Q: The target is the Protein SlyX homolog from Alphaproteobacteria, and the binder is a minibinder.
Target sequence: MSEQRLTDLEIRLAEQDQTLQDLSDMVNRQWQEIELLKRKLTQANDRIVTLEEALPDAAAEKPPHY
Starting design: GAWERFRERARRRAREVPAEDPELVRRLVERALEVIDRLVDLQGENMRRHVRESPSREEARAARALFDSFVGPVMAIRGVIIDAILESA

This is the structural model for those sequences.
């Protein structure tokens, strides 16, 4: 293998390293977005449960059988 | 997993290829793996954390899928240059 070919491959490696770092940074942002959406989903679910427990539905106006 | 098998295969190929300068071939292959090894470790830790925190199998599968969506293309892209290094040996 010539030194010129190996030097050319080293240059290609360095250029690819930058591309792969950019890809990794994009995926890091996706992990952060997933974390944020999971927190918002938990908050929304907690609010739904609270609202469902507070509903004055037919059970509130009709006493239970016993 | 898939990255570890890819890495071991690349190292084996580097040891076995007939080359004018075998040490240079090994150094280039190790360099090609080193950067990826750090990035895979980073993304793997993110994936493992999300799996640990997932309340359902579906969420755990989604975290694994995001990790795989990173690792697959990375192996394909770096594999091209590793193949070129070994063919140039």
């Amino acid at each position: 293998m010539s030194e010129q070919r190996l030097t050319d491959l080293e240059i290609r490696l360095a250029e690819q390293d930058q591309t792969l770092q950019d890809l990794s940074d994009m995926v890091n942002r996706q992990w952060q977005e997933i974390e944020l959406l999971k927190r918002k989903l938990t908050q929304a679910n907690d609010r739904i449960v609270t609202l469902e427990e507070a509903l004055p539905d037919a059970a509130a106006e009709k006493p239970p059988h016993y | 997993g898939a990255w570890e098998r890819f890495r071991e295969r690349a190292r084996r190929r580097a040891r076995e290829v007939p080359a004018e300068d075998p040490e240079l071939v090994r150094r280039l292959v190790e360099r090609a793996l080193e950067v990826i090894d750090r990035l895979v470790d980073l993304q793997g830790e993110n994936m493992r954390r999300h799996v640990r925190e997932s309340p359902s199998r579906e969420e755990a599968r989604a975290a694994r899928a995001l990790f795989d969506s990173f690792v697959g293309p990375v192996m394909a892209i770096r594999g091209v240059i590793i193949d070129a290094i070994l063919e140039s040996a």
Every structure here, and every statement about binding, comes from computer prediction and not from measurement. The first mutation is L66R. In the starting design, L66 sits on the binder's helix 3 and packs on the target's V27, Q30 and W31. Going by the predictions, should L66R be avoided?

A: Yes, predicted binding drops sharply, and the starting design remains the working design. With R66, the model no longer settles on a confident placement of the binder. A likely reason is that arginine brings a positive charge to a spot where leucine was resting on largely nonpolar surface.

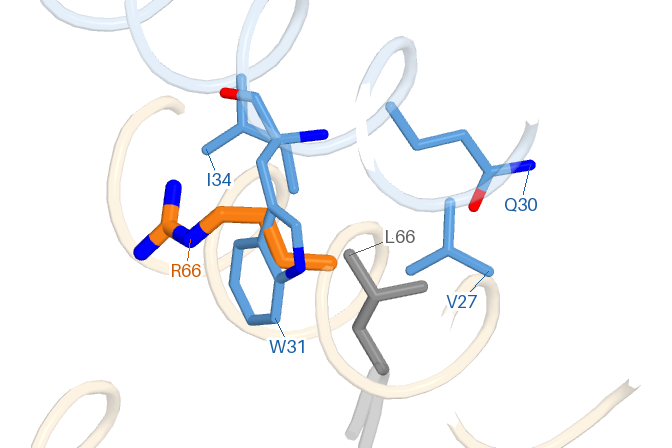
Close-up of L66R, with the old side chain gray, the new one orange and the target's V27, Q30, W31 and I34 blue, laid onto the earlier design's pose. The close-ups each come from a single predicted structure, whose polar contacts are dashed; the description keeps to bonds found in a majority of the models.

Q: Next is E20A. E20 lies in a loop of the binder, and its side chain hydrogen-bonds to the backbone of the target's M1. Would the E20A mutant be a stronger or a weaker candidate for binding the target?

A: Weaker, it seems, and by a wide margin in the predictions. No reliable pose comes back with A20, so E20 stays. Alanine's small nonpolar side chain cannot make that hydrogen bond, which probably contributes, though one lost bond may not account for so large a fall.

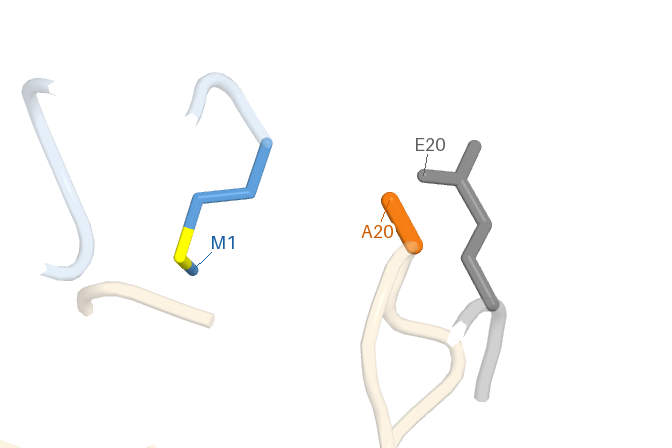
Close-up of E20A, with the target's M1.

Q: Now a double mutant, L24M/V35L. Both residues are on the binder's helix 2. L24 only grazes the target's L6, while V35 packs on the target's D17. Should this mutant be considered a downgrade from the working design?

A: Yes, a steep downgrade by prediction, and neither mutation is kept. The predicted complex loses its definition, so there are no new contacts to read. Leucine at 35 offers the acidic D17 nothing polar, but valine didn't either, and the pair leaves open which mutation does the harm.

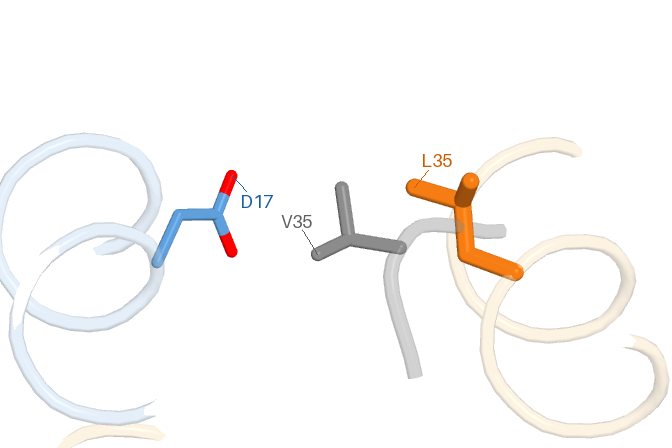
Close-up of V35L, with the target's D17, laid onto the earlier design's pose.

Q: Take the same position with a different residue: V35K, alone. V35 still packs on the target's D17. Is the V35K mutant a stronger binder than the working design?

A: Yes, much stronger, according to the model. K35 still packs on D17 and adds a hydrogen bond to the target's Q21. The likely reason is that a long, positively charged side chain suits a neighborhood with an acid and a polar amide better than valine does. V35K is carried forward and becomes part of the working design.

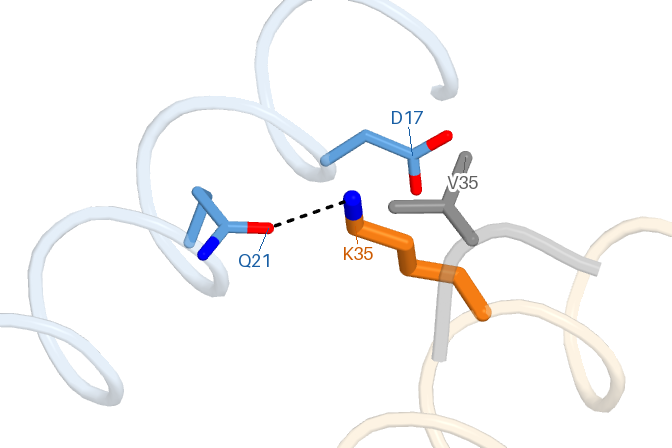
Close-up of V35K, with the target's D17 and Q21.

Q: With K35 in place, consider L66F/I77F, both on helix 3. L66 packs on the target's V27, Q30 and W31. I77 packs on Q16 and L20, and its backbone hydrogen-bonds to Q16. What is the direction of any change in predicted binding?

A: Downward: predicted binding deteriorates severely, and the working design stands. The model finds no dependable pose. Both replacements are nonpolar, so polarity is not the issue; the larger phenylalanine rings may simply not fit. Which of the two matters more can't be told.

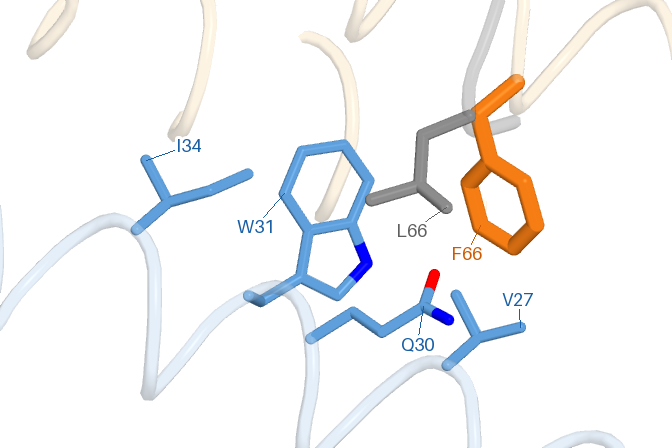
Close-up of L66F, with the target's V27, Q30, W31 and I34, laid onto the earlier design's pose.

Q: Then R31Y/I77V. On helix 2, R31 packs on the target's L13 and forms a salt bridge with D17. I77 has the contacts just described, with Q16 and L20. Should R31Y/I77V be avoided?

A: Yes, binding is predicted to drop a long way, and both original residues remain. The interface is no longer modelled with confidence. Tyrosine cannot replace arginine's salt bridge with D17, which is a plausible part of the loss, but I77V changes at the same time and its share is unknown.

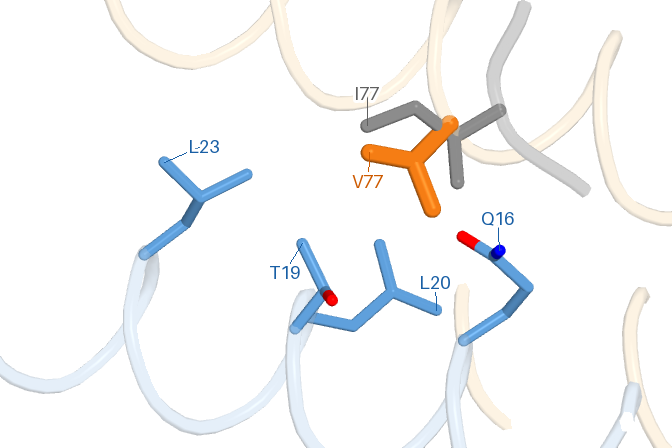
Close-up of I77V, with the target's Q16, T19, L20 and L23.

Q: Next, Q43R/F70N. Q43, on helix 2, hydrogen-bonds to the target's S24, N28 and W31, as well as to the backbone of S24, and packs on V27. F70, on helix 3, packs on L23, S24 and V27. Would this mutant be a stronger or a weaker candidate?

A: Weaker, it seems, with a large predicted loss, so the working design is unchanged. No trustworthy pose emerges. One mutation puts a charge where a neutral amide was, and the other swaps a large aromatic ring for a small polar group beside L23 and V27. Either could hurt, and the pair doesn't separate them.

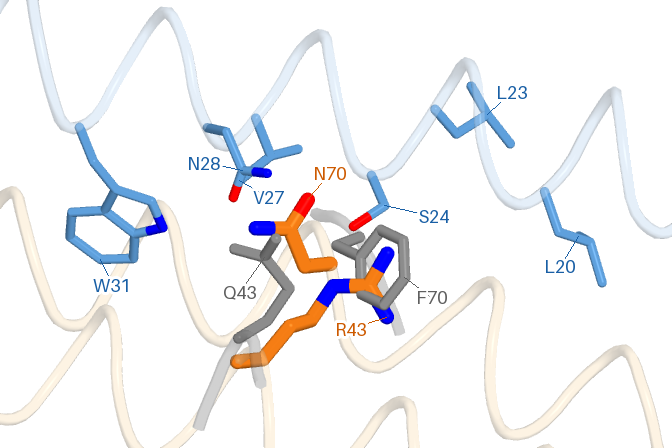
Close-up of Q43R/F70N, with the target's L20, L23, S24, V27, N28 and W31, laid onto the earlier design's pose.

Q: What about V74F? V74 is on helix 3 and packs on the target's L20. Should the mutant be considered a downgrade from the working design?

A: Yes, a marked downgrade in the predictions, and V74 is retained. The model can't place the binder confidently once F74 is present. Since phenylalanine is also nonpolar, its extra bulk is the likelier problem.

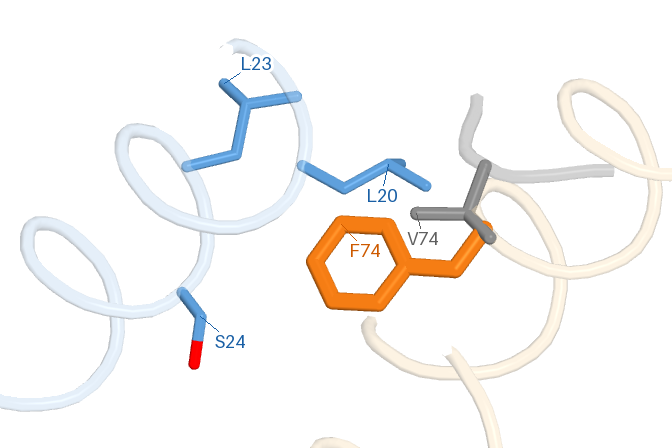
Close-up of V74F, with the target's L20, L23 and S24.

Q: Now R78H, also on helix 3. R78 packs on the target's L13, hydrogen-bonds to Q16 and forms a salt bridge with D17. Is the R78H mutant a stronger binder than the working design?

A: No, weaker by prediction, though the loss is less severe than a collapse of the pose. R78 stays. H78 packs on the target's L20 but gives up the contacts with L13, Q16 and D17. Elsewhere, the binder's H50 gains a hydrogen bond to the target's E35, while Q43 loses its bond to the backbone of S24. Histidine is shorter than arginine and less reliably charged, which probably explains the missing salt bridge.

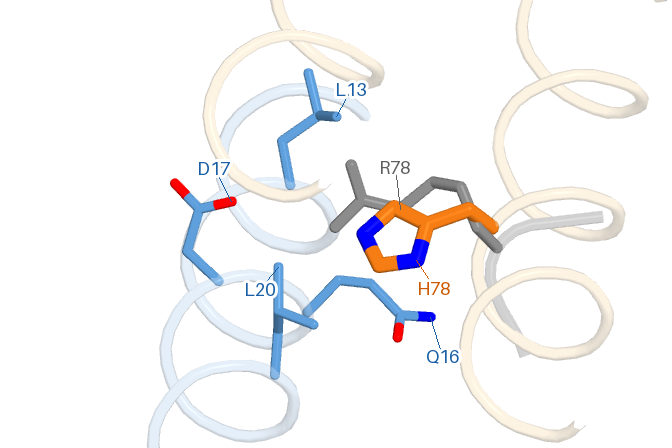
Close-up of R78H, with the target's L13, Q16, D17 and L20.

Q: Consider Q43L/V80D. Q43 has the hydrogen bonds to S24, N28 and W31 already described. V80, on helix 3, only skims the target's R12. Which way does predicted binding move?

A: Downward, and steeply: the predicted interface loses all confidence, and the mutant is set aside. Leucine cannot hydrogen-bond through its side chain, so the loss of Q43's polar contacts is a reasonable suspect. The effect of V80D is not isolated.

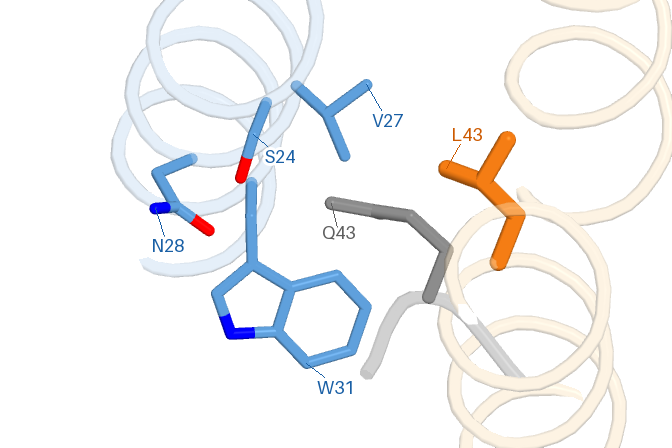
Close-up of Q43L, with the target's S24, V27, N28 and W31.

Q: Next is I36G/I81V. I36, on helix 2, packs on the target's L20. I81, on helix 3, packs on R12, L13 and Q16. Should I36G/I81V be avoided?

A: No, it boosts predicted binding, by a clear but not dramatic step. Both mutations are carried forward alongside V35K. G36 hardly contacts L20, whereas V81 keeps all of I81's contacts. K35 now also packs on L20, H50 hydrogen-bonds to the target's E35, and R78 hydrogen-bonds to the backbone of L13 while no longer packing on that residue. These gains may help, but the contacts don't show which mutation is responsible.

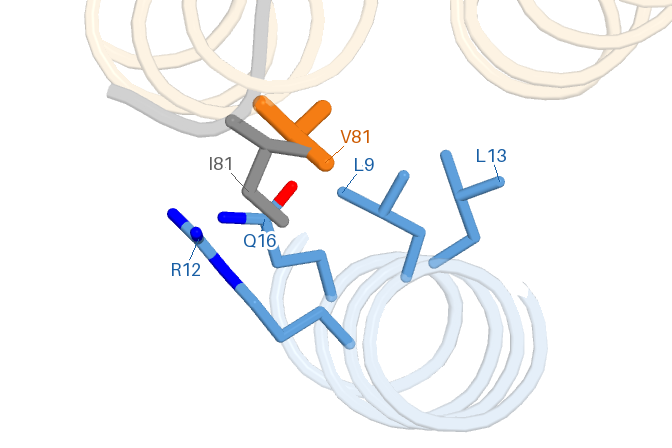
Close-up of I81V, with the target's L9, R12, L13 and Q16.

Q: In this updated design, R31 still packs on the target's L13 and pairs with D17. Would the R31E mutant be a stronger or a weaker candidate?

A: Weaker, it seems, and the predicted drop is large; R31 remains. No confident placement survives. The simplest inference is charge: glutamate is negative, so a salt bridge with the acidic D17 gives way to repulsion.

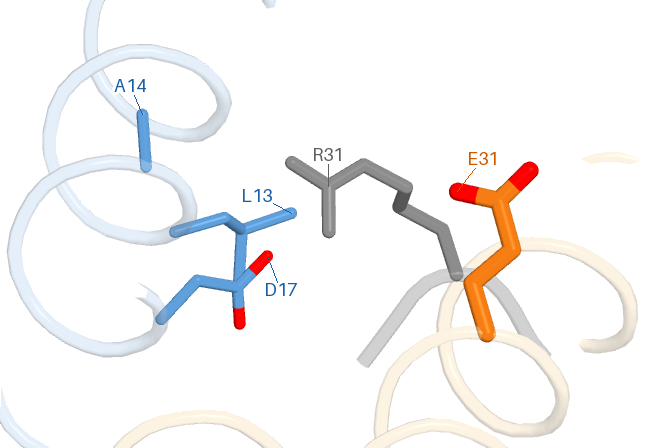
Close-up of R31E, with the target's L13, A14 and D17.

Q: L28, on helix 2, now packs on the target's M1 and L6. Should the L28D mutant be considered a downgrade from the working design?

A: Yes, a major one as modelled, and L28 is kept. The pose becomes unreliable with D28. A charged, shorter side chain is a poor match for the nonpolar M1 and L6, which likely explains the result.

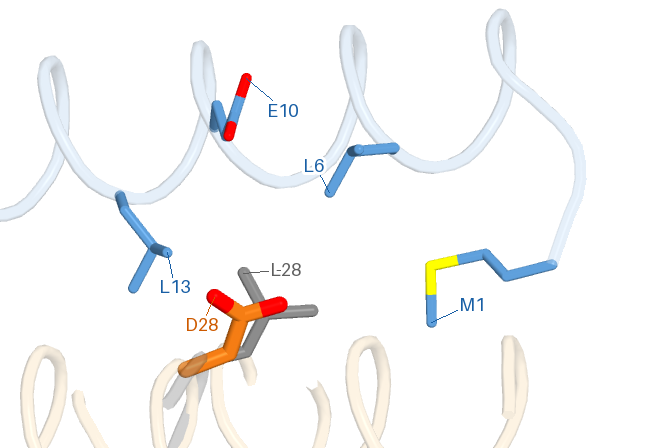
Close-up of L28D, with the target's M1, L6, E10 and L13, laid onto the earlier design's pose.

Q: Now a milder swap at 28, paired with a change at 78: L28I/R78I. R78 currently hydrogen-bonds to the target's Q16 and the backbone of L13, packs on Q16 and L20, and forms a salt bridge with D17. Is this mutant a stronger binder than the working design?

A: No, far weaker in the predictions, so neither mutation is adopted. I28 keeps L6 but loses M1, and I78 keeps only L20. The binder's R31 turns from D17 to the target's E10, while K35 takes up a salt bridge with D17. Isoleucine cannot supply R78's charge or hydrogen bonds, a probable factor, though L28I may contribute too.

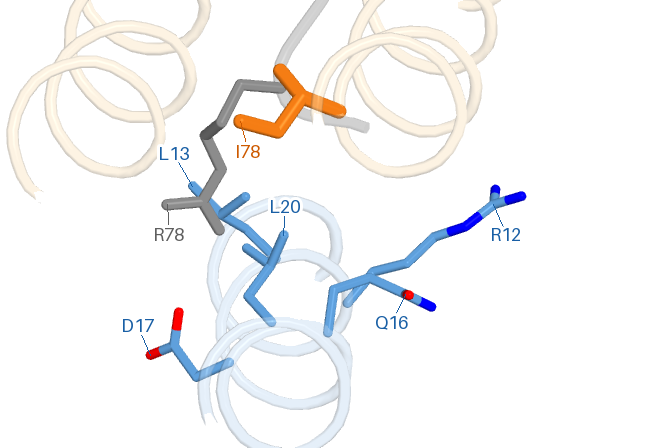
Close-up of R78I, with the target's R12, L13, Q16, D17 and L20.

Q: P55R is in a binder loop, where P55 has no steady contact with the target. What is the direction of any change in predicted binding?

A: No directional change. The working design keeps P55. R55 makes no steady contact either, which fits the flat result.

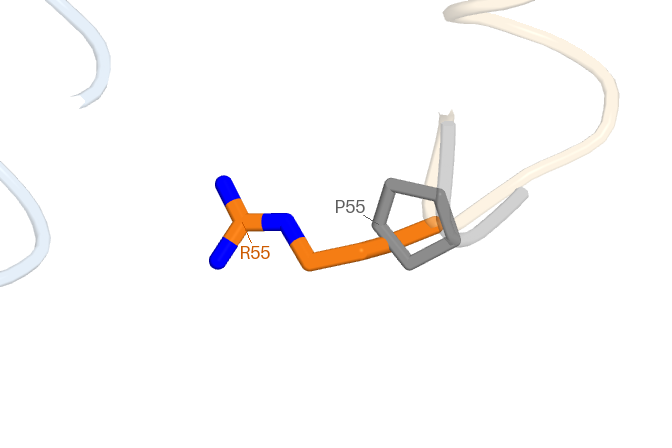
Close-up of P55R, with no target residue near enough to be drawn.

Q: E4D is on helix 1, and E4 likewise has no steady contact with the target. Should E4D be avoided?

A: Not necessarily; it's predicted to be neutral, and E4 stays by default. D4 has the same charge and is also out of steady contact with the target, so little change is unsurprising.

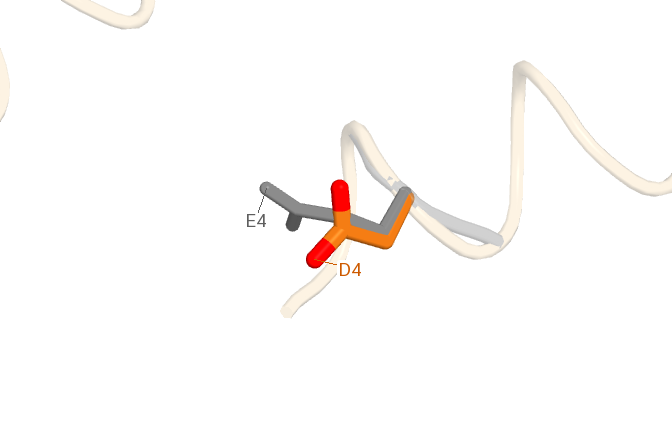
Close-up of E4D, with no target residue near enough to be drawn.

Q: And L39R/S88D? L39, on helix 2, packs on the target's L20, Q21 and S24. S88, on helix 3, packs on M1 and R5 and hydrogen-bonds to R5. Would this mutant be a stronger or a weaker candidate?

A: Weaker, it seems, by a large predicted margin, and the working design holds. The whole pose shifts. R39 keeps only a hydrogen bond to Q21. D88 gains a salt bridge with the target's R5, a sensible pairing of charges, yet the binder's R31 leaves L13 and D17 for the target's E3. Losing leucine's nonpolar packing may outweigh the gain at 88, but the two mutations aren't tested apart.

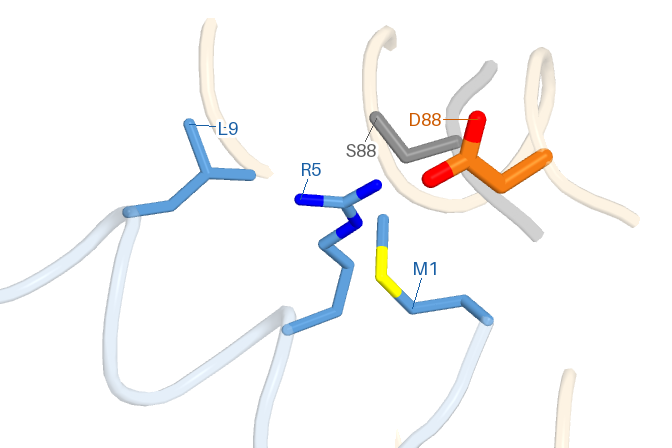
Close-up of S88D, with the target's M1, R5 and L9.

Q: Which design is the overall best, then?

A: The one carrying V35K/I36G/I81V, which is predicted to bind far better than the starting design.
Final design: GAWERFRERARRRAREVPAEDPELVRRLVERALEKGDRLVDLQGENMRRHVRESPSREEARAARALFDSFVGPVMAIRGVVIDAILESA

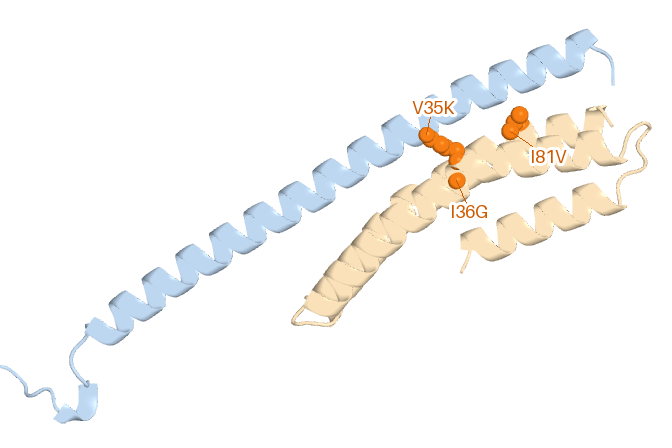
The whole final complex, with the target pale blue, the binder pale orange and the side chains that differ from the start shown as orange spheres.

Q: What does this target want from a binder?

A: The predictions favor two binder helices, 2 and 3, that combine nonpolar packing with well-placed polar and positive groups. Around the target's D17, they favor positive charge: K35 is the clearest gain, R31 fails as glutamate, and R78 weakens as histidine. Along the nonpolar stretches, they favor side chains of the right size. L28 should stay nonpolar to meet M1 and L6, L66 should not become arginine beside V27 and W31, and V74 should not grow to phenylalanine against L20.

Other lessons are less certain because mutations came together. Q43, with its hydrogen bonds around S24, N28 and W31, looks worth keeping, as do F70, I77 and L39, but each was changed only alongside another residue. I36G/I81V helps as a pair, with no telling which half matters. At the edge, E20's bond to the backbone of M1 seems worth protecting. P55 and E4, away from the target, tolerate the changes tried but offer no predicted gain.